# Minibinder mutations against a Nitrosocosmicus UspA family protein

The target is a nucleotide-binding protein of the UspA family from Nitrosocosmicus.

Target sequence: MNSRILTPVDGSENSMRSLDHASFLSSKLDSKLTILYVLEIPPFVYIQSQKLVNSIMSELEKEAKTILENAVNSTKKYDLEPETIFLEGQNVGSIIIDYIEKNNFDYVTIGSRGRGKFKHAILGSVSHRVLHHSKIPVLVVK

Starting binder sequence: SFLEYLRRVARRFARLLPELDGAEVVFRAENYIVALQPSPDPSLGPLSVELIARASDPEARREARRDAERLRREYGVQADARVDPDDDDQ

This is the structural model for those sequences.
């Protein structure tokens, strides 16, 4: 029975370090790795041009694809073939929690802000929300 | 049982978590938060488990202490109960 690991990424160095940890675990546990990117939809209330809104979204989607491609490439040194998932929405942490609950993951790996050994890290808002609501183990990577 | 699940999680990460730089495992149980990290004293084992209850919840604090003792005595897991400040992020 292969366990399933979810790793949200946002392209930051910390998220890529968390992906590297997840890839190590996936290799050692013979687990299936899923890389998730959540595109946070900007509040377009101050932009009246639909053409401009569409252009902004197109650029964000291209950046997301590049981030996911780089993430997949980073897992190749572990001989992995990860699944990639792209989601969009406004509350990134809630989207991640909903996705975890609906897809039966065994572990989640997320990045955070670290503070020395043996202490809880100071967390970004997305990571804090995931930790507050997750009922499955979350590997927190500084 | 939940404690058996917790023991299995601890065993699975015992050999792996020390090899992961800057990492700990955290998740929420019904009455407390569970945190696994490399042991600060390796003579007591490779991992340390903390069961973290809110300061304002006496029943959760009692359950965390009871479960930590059971983890040590019945399951051979280095575990302690801790109290967290009563701050609730909304």
């Amino acid at each position: 029975m292969n366990s399933r690991i979810l790793t949200p990424v946002d392209g930051s160095e910390n998220s890529m370090r968390s992906l590297d940890h997840a890839s190590f675990l996936s290799s050692k546990l013979d687990s299936k790795l899923t890389i998730l990117y959540v595109l946070e939809i900007p509040p377009f209330v101050y932009i009246q041009s639909q053409k401009l809104v569409n252009s902004i979204m197109s650029e964000l989607e291209k950046e997301a694809k590049t981030i996911l491609e780089n993430a997949v490439n980073s897992t190749k040194k572990y001989d992995l073939e990860p699944e990639t998932i792209f989601l969009e929405g406004q509350n990134v942490g809630s989207i991640i929690i909903d996705y975890i609950e609906k897809n039966n993951f065994d572990y989640v790996t997320i990045g955070s802000r670290g503070r020395g050994k043996f202490k809880h890290a100071i967390l970004g808002s997305v990571s804090h929300r995931v930790l507050h609501h997750s009922k499955i183990p979350v590997l927190v990577v500084k | 049982s939940f404690l058996e699940y917790l023991r299995r999680v601890a065993r699975r990460f015992a050999r792996l978590l020390p090899e992961l730089d800057g990492a700990e495992v955290v998740f929420r149980a019904e009455n407390y938060i569970v945190a696994l990290q490399p042991s600060p004293d390796p003579s007591l084992g490779p991992l340390s488990v903390e069961l973290i209850a809110r300061a304002s919840d006496p029943e959760a604090r009692r359950e965390a202490r009871r479960d930590a003792e059971r983890l040590r005595r019945e399951y051979g897991v280095q575990a302690d109960a801790r109290v967290d400040p009563d701050d609730d992020d909304q």

All structures and effects on binding described here come from computational prediction, not from laboratory measurement.

## The first helix and the adjoining loop

R12E+V83A is a probable improvement over the starting binder. In the binder's first helix, Arg12 packs against target Leu29 and hydrogen-bonds to target Tyr107. Glu12 keeps both interactions and also packs against the tyrosine, possibly because the shorter side chain fits more closely while still offering a polar partner. Position 83, in the fourth strand, has no stable target contact as either valine or alanine. Their separate contributions are unknown, and both mutations are carried forward in what becomes the current lead.

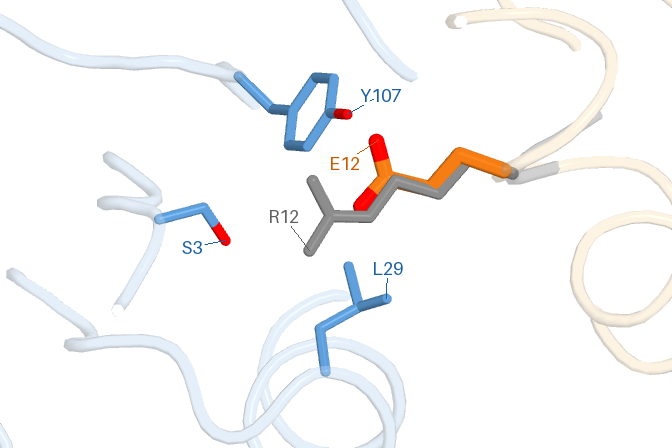
R12E is shown with target Ser3, Leu29 and Tyr107, with the old side chain in gray, the new one in orange and target residues in blue. The close-ups each come from a single predicted structure, whose polar contacts are dashed; the description keeps to bonds found in a majority of the models.

If the binder is given L20N+R28Y, it will likely bind much worse than the current lead. Leu20, in the loop after the helix, rests on target His21, Phe24, Leu25 and Leu139, a largely nonpolar surface ill suited to asparagine. Arg28, in the first strand, packs against and hydrogen-bonds to target His132, an arrangement that a rigid tyrosine may not reproduce. The design has no reliably modelled binding mode, and either mutation could be responsible.

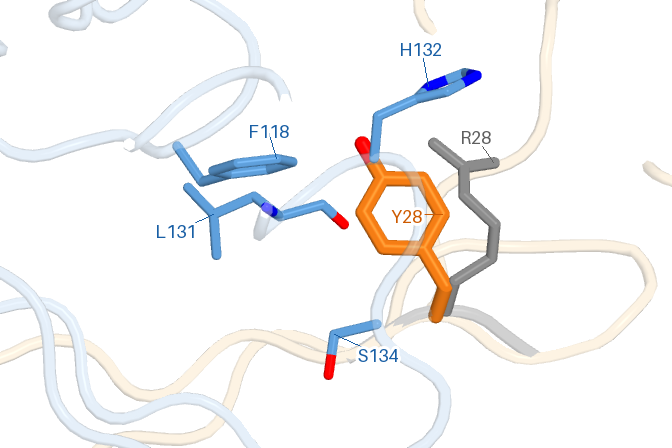
R28Y is overlaid on the earlier design's pose, near target Phe118, Leu131, His132 and Ser134.

Where D21F is made, predicted affinity falls. Binder Asp21 makes backbone hydrogen bonds with target Arg17 and His21, whereas Phe21 keeps only the bond to His21. The ring finds no packing partner on the target, so the cost may come from placing a bulky hydrophobic group in this loop with nothing to bury it against.

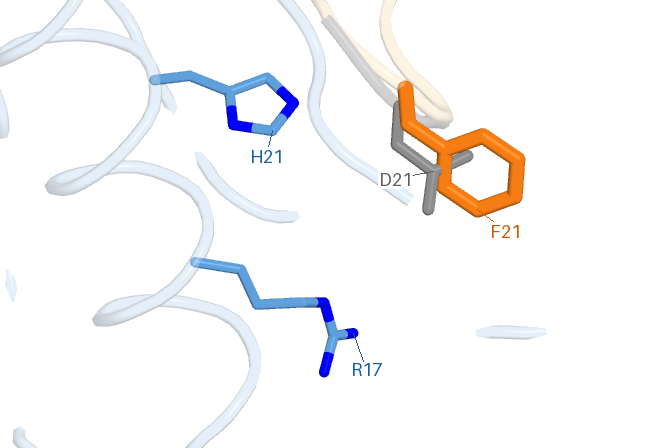
D21F is shown beside target Arg17 and His21.

F13Y is a probable severe impairment. Phe13 projects from the binder's helix onto target Leu25 and Tyr107, and with tyrosine in its place the model cannot position the binder with confidence. The mutation adds only a hydroxyl, which suggests that the site lacks either room or a hydrogen-bonding partner for that group.

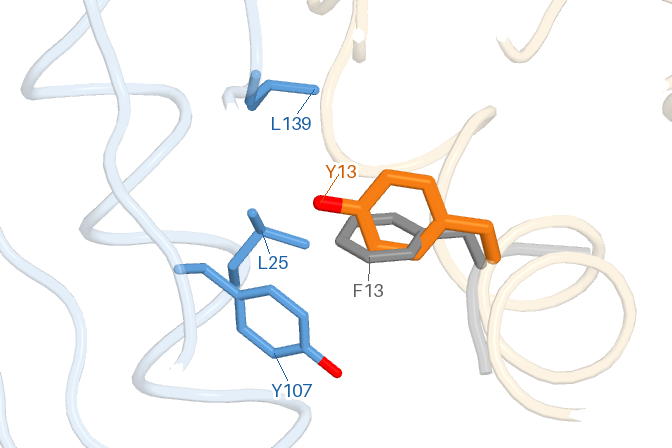
F13Y is overlaid on the earlier design's pose, near target Leu25, Tyr107 and Leu139.

With L16M, the binder will likely bind the target less well. Leu16, a helical turn beyond Phe13, lies against target Leu25, Lys28 and Leu29. Met16 keeps these neighbours and reaches target Phe24, while binder Glu24 gains a salt bridge to target Lys142. However, binder Glu12 no longer packs on target Tyr107, nor binder Val26 on target Val140. The compact, branched leucine may seat the helix better than the longer, flexible methionine.

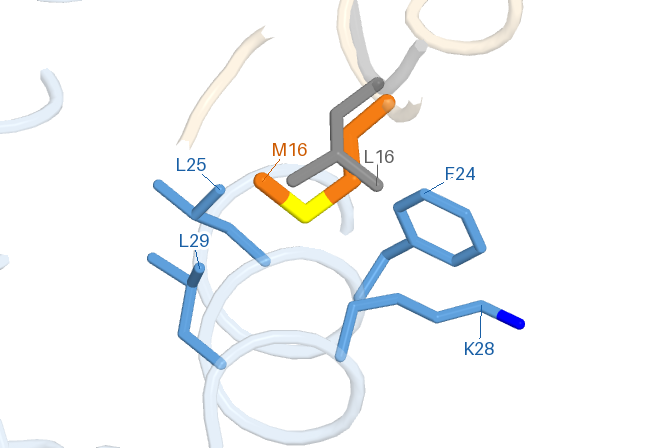
L16M is shown with target Phe24, Leu25, Lys28 and Leu29.

Where E12Q+L17N is made, predicted affinity drops sharply, and no dependable pose emerges. Gln12 removes the charge from the binder residue that engages target Leu29 and Tyr107, although an amide can still form hydrogen bonds. Leu17 only grazes target Leu139, but it may support the binder's own fold, and asparagine is both polar and a poor helix former. The loss cannot be assigned to either mutation alone.

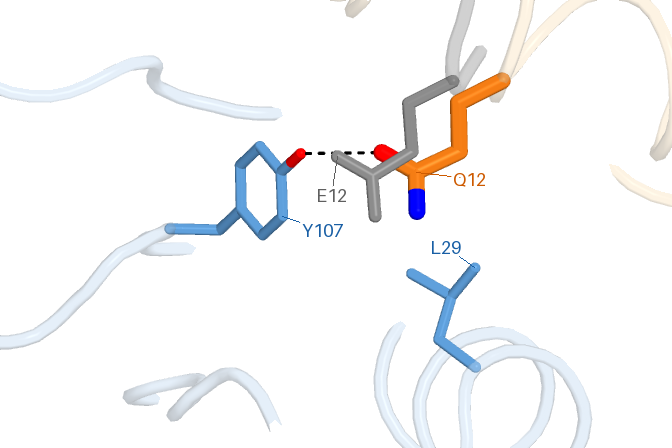
E12Q is shown with target Leu29 and Tyr107.

D21G+D87L is probably neutral. Gly21 keeps the backbone hydrogen bond to target His21 and loses the one to target Arg17, while binder Leu20 gains a backbone bond to His21. Position 87, in the binder's tail, makes no lasting target contact before or after. Since the Arg17 bond disappears here too, its loss alone is an unlikely explanation for the D21F result. The current lead is unchanged.

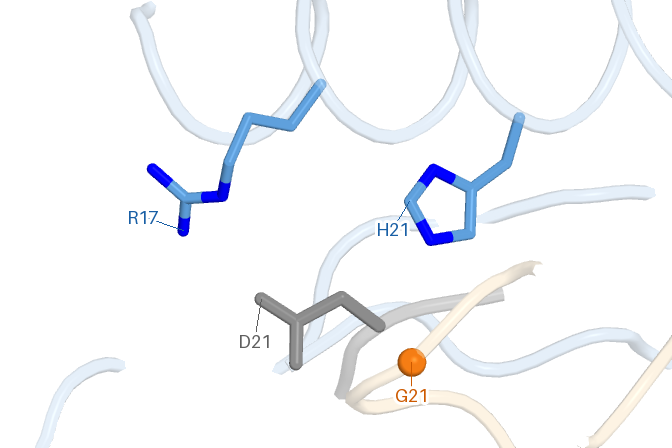
D21G is shown beside target Arg17 and His21.

If the binder is given F13A+L16E, it will likely bind far more weakly. Alanine removes the ring that contacts target Leu25 and Tyr107, and glutamate puts a charge where leucine meets target Leu25, Lys28 and Leu29. Any attraction to the lysine appears insufficient, as the model finds no convincing complex. The result is consistent with a need for a hydrophobic helix face, though it does not separate the two positions.

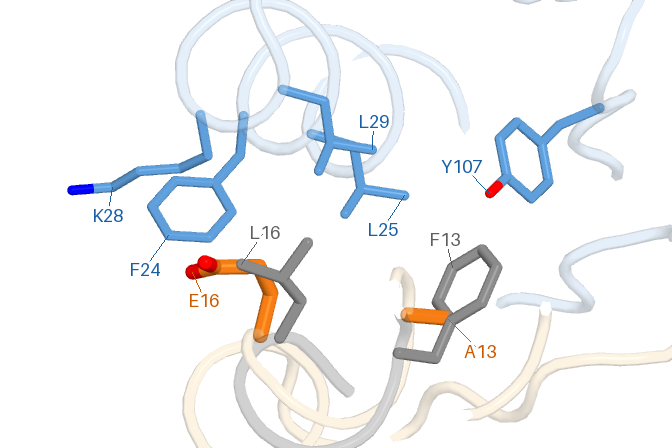
F13A+L16E is shown with target Phe24, Leu25, Lys28, Leu29 and Tyr107.

Where E19D is made, computed affinity declines steeply. Both Glu19 and Asp19, at the end of the binder's helix, pack against target Phe24. Elsewhere, binder Glu24 gains contact with target Phe118, and binder Val26 loses its packing on target Val140. These shifts do not explain so large an effect. Aspartate's shorter reach and lower helix propensity are possible contributors.

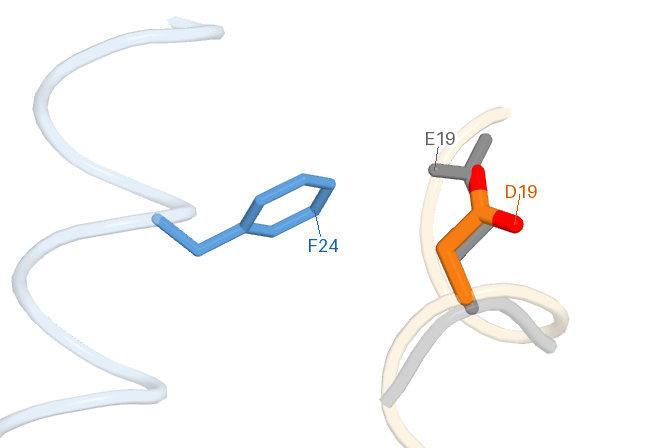
E19D is shown against target Phe24.

## The C-terminal tail and the helix face

D89I is a probable improvement. Asp89, in the binder's tail, makes only glancing contact with target His128, whereas Ile89 packs against target Leu131. Exchanging a carboxylate for a branched hydrocarbon plausibly lets the tail cover this nonpolar side chain. Packing between binder Val26 and target Val140 is lost here as well, so that contact seems dispensable. D89I joins the current lead.

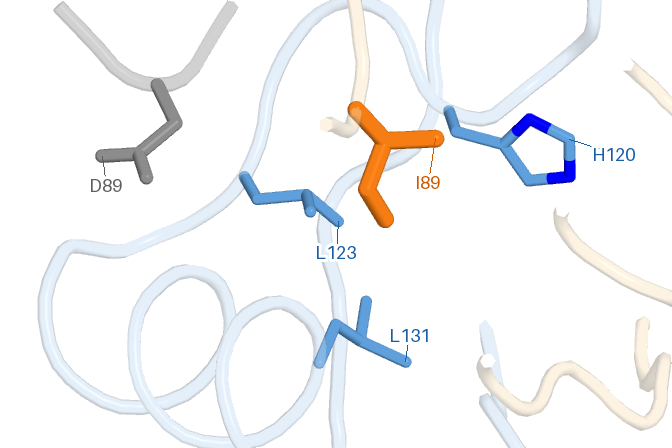
D89I is shown near target His120, Leu123 and Leu131, with the earlier binder superimposed on the new pose.

A binder carrying E12F will likely bind much worse. Phe12 still packs against target Leu29 and Tyr107 but cannot make glutamate's hydrogen bond to the tyrosine. Binder Leu16 gains contact with target Phe24, while binder Tyr5 leaves target Pro137 and binder Arg28 loses its bond to the backbone of target His132. Both arginine and glutamate at position 12 hydrogen-bond to Tyr107, which suggests that packing alone is not enough here.

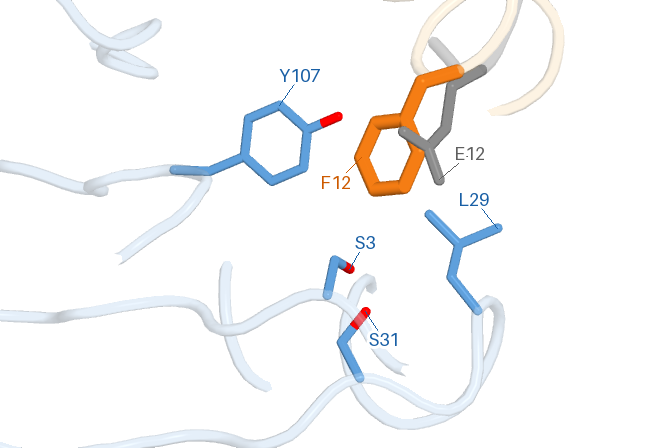
E12F is shown with target Ser3, Leu29, Ser31 and Tyr107.

## The first strand and its neighbours

Where E24D+D84T is made, predicted affinity slips. Binder position 24 pairs with target Val140 through the backbone, and Asp24 keeps this bond while adding a salt bridge to target Lys142. In the fourth strand, Thr84 gives up the faint contact of Asp84 with target Phe118. Binder Arg28 gains a backbone bond with target Ser134, and binder Gln90 loses one with target His132. Aspartate's poor fit to strand geometry may offset the salt bridge, but the effect of D84T is not separable.

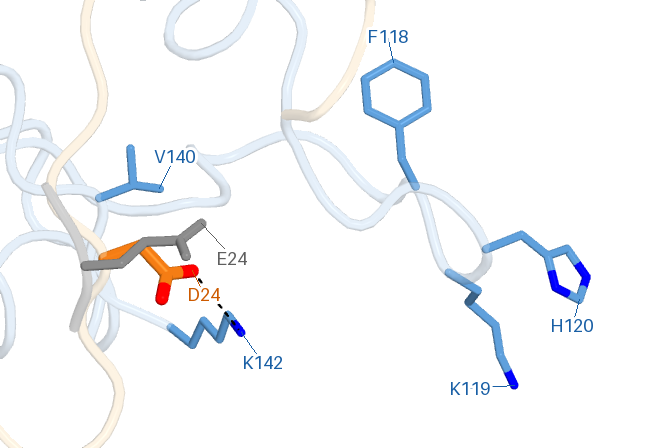
E24D is shown with target Phe118, Lys119, His120, Val140 and Lys142.

F13M+L17I is a probable major impairment. Met13 still reaches target Tyr107 but no longer packs on target Leu25, and Ile17 loses leucine's marginal contact with target Leu139. Binder Arg28 again gains the backbone bond with target Ser134. Methionine may fill the space less well than a flat phenyl ring, and the beta-branched isoleucine may strain the helix, so neither mutation can be singled out.

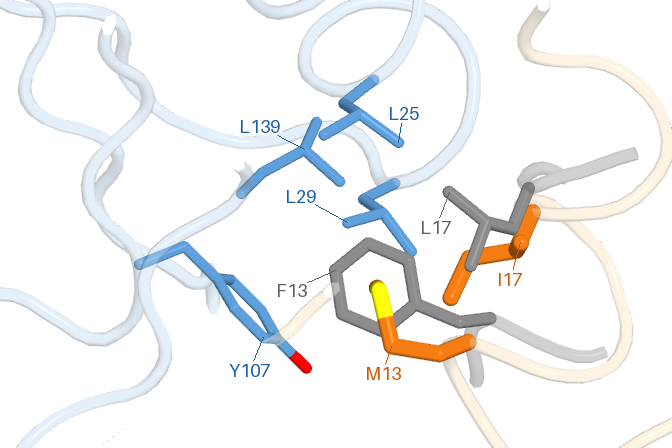
F13M+L17I is shown with target Leu25, Leu29, Tyr107 and Leu139.

If the binder is given G22L, it will likely bind far less well. Gly22, in the loop leading into the first strand, makes a backbone-to-backbone hydrogen bond with target Lys142. Leu22 loses that bond and packs on target Leu139 and Val141 instead. Binder Phe27 and Arg28 gain contacts with target Lys135 and Ser134, respectively, while binder Tyr5 and Gln90 lose theirs with target Pro137 and His132. Glycine probably permits a backbone shape or close approach that leucine cannot match.

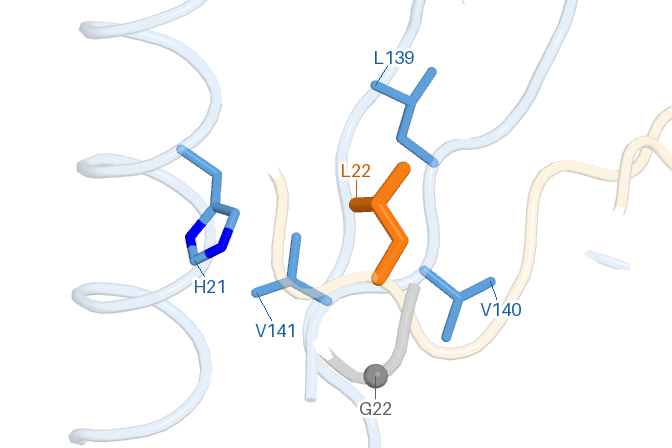
G22L is shown near target His21, Leu139, Val140 and Val141, with the earlier binder superimposed on the new pose.

Where E24V is made, predicted affinity climbs. Val24 preserves the backbone bond to target Val140 and adds packing against target Phe118, although binder Leu20 loses contact with target Leu139. Valine favors strand geometry and suits a nonpolar neighbourhood, so it may stabilize the pairing between the two proteins. This reading also fits the poorer result of the design containing Asp24. E24V is carried into the current lead.

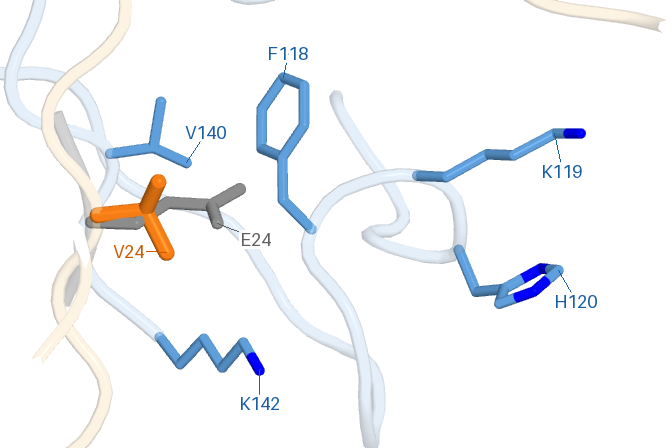
E24V is shown with target Phe118, Lys119, His120, Val140 and Lys142.

A23V probably makes no real difference. Ala23, at the start of the binder's strand, packs on target Leu139, and Val23 extends this contact to target His21. Binder Phe13 and Val25 also come into contact with Leu139. The site appears to accommodate a somewhat larger hydrophobic group without rewarding it, and the current lead keeps alanine.

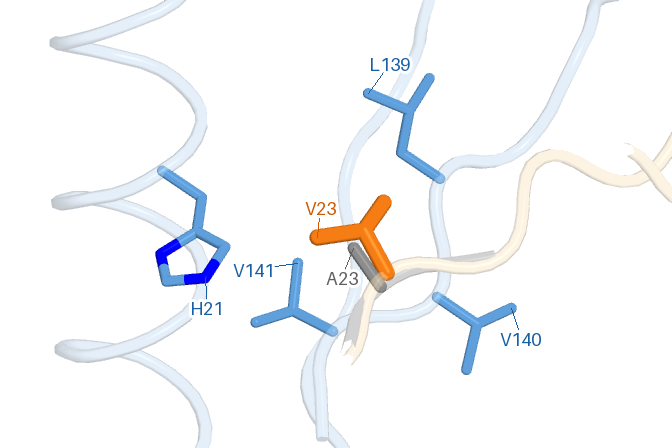
A23V is shown with target His21, Leu139, Val140 and Val141.

If F13Y is introduced into the updated lead, the binder will likely bind much worse. As before, the packing of Phe13 on target Leu25 and Tyr107 gives way to a complex that cannot be modelled reliably. The same result in a different background strengthens the inference that this site does not accept the hydroxyl.

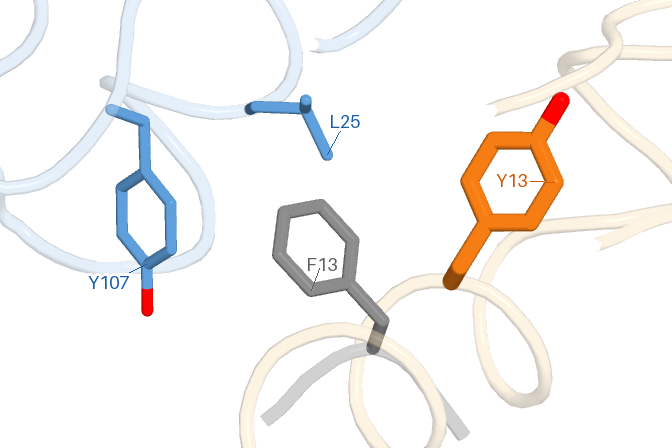
F13Y is shown with target Leu25 and Tyr107.

Where F27M is made, predicted affinity rises. Phe27 and Met27, in the binder's first strand, both pack against target Pro137, so the contacts do not account for the gain. A flexible methionine may simply settle against the proline more easily than a rigid ring. The mutation is retained.

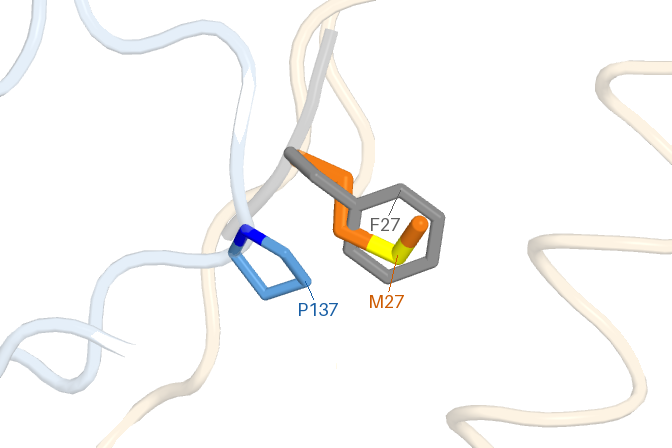
F27M is shown against target Pro137.

## What the target wants from a binder

The best design carries R12E+E24V+F27M+V83A+D89I. It has a confidently modelled interface and is predicted to bind far better than the starting binder.

Final binder sequence: SFLEYLRRVAREFARLLPELDGAVVVMRAENYIVALQPSPDPSLGPLSVELIARASDPEARREARRDAERLRREYGVQADARADPDDDIQ

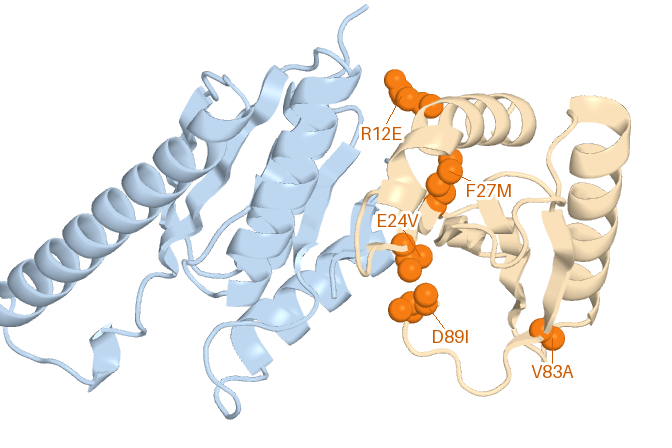
The final complex is shown with the target in pale blue, the binder in pale orange and side chains that differ from the start as orange spheres.

The predictions favor a hydrophobic face on the binder's first helix and adjoining loop, with Phe13, Leu16 and Leu20 together covering target His21, Phe24, Leu25, Lys28, Leu29 and Tyr107. The fit appears specific, since even tyrosine at 13 or methionine at 16 is disfavored. Beside this face, the model prefers a side chain at position 12 that both packs on target Tyr107 and hydrogen-bonds to it, as glutamate does, and it prefers glutamate to aspartate at 19.

The other main element is backbone pairing, in which binder Gly22, Val24 and Val26 bond to target Lys142, Val140 and Val138, respectively. The predictions favor glycine at 22, alanine or valine at 23, valine at 24 and methionine against target Pro137 at 27, with Arg28 retained beside target His132. Isoleucine is favored at binder position 89, although neither its contact with target Leu131 nor that of Val24 with target Phe118 is a steady feature of the final model.

The modelled results argue against bulky groups at binder positions 21 and 22, phenylalanine at 12, and polar replacements at 13, 16, 17 and 20, though the evidence for the last three comes from paired mutations. Added packing or a new salt bridge does not by itself predict stronger binding, and the favored designs preserve both the fit of the helix and the backbone pairing.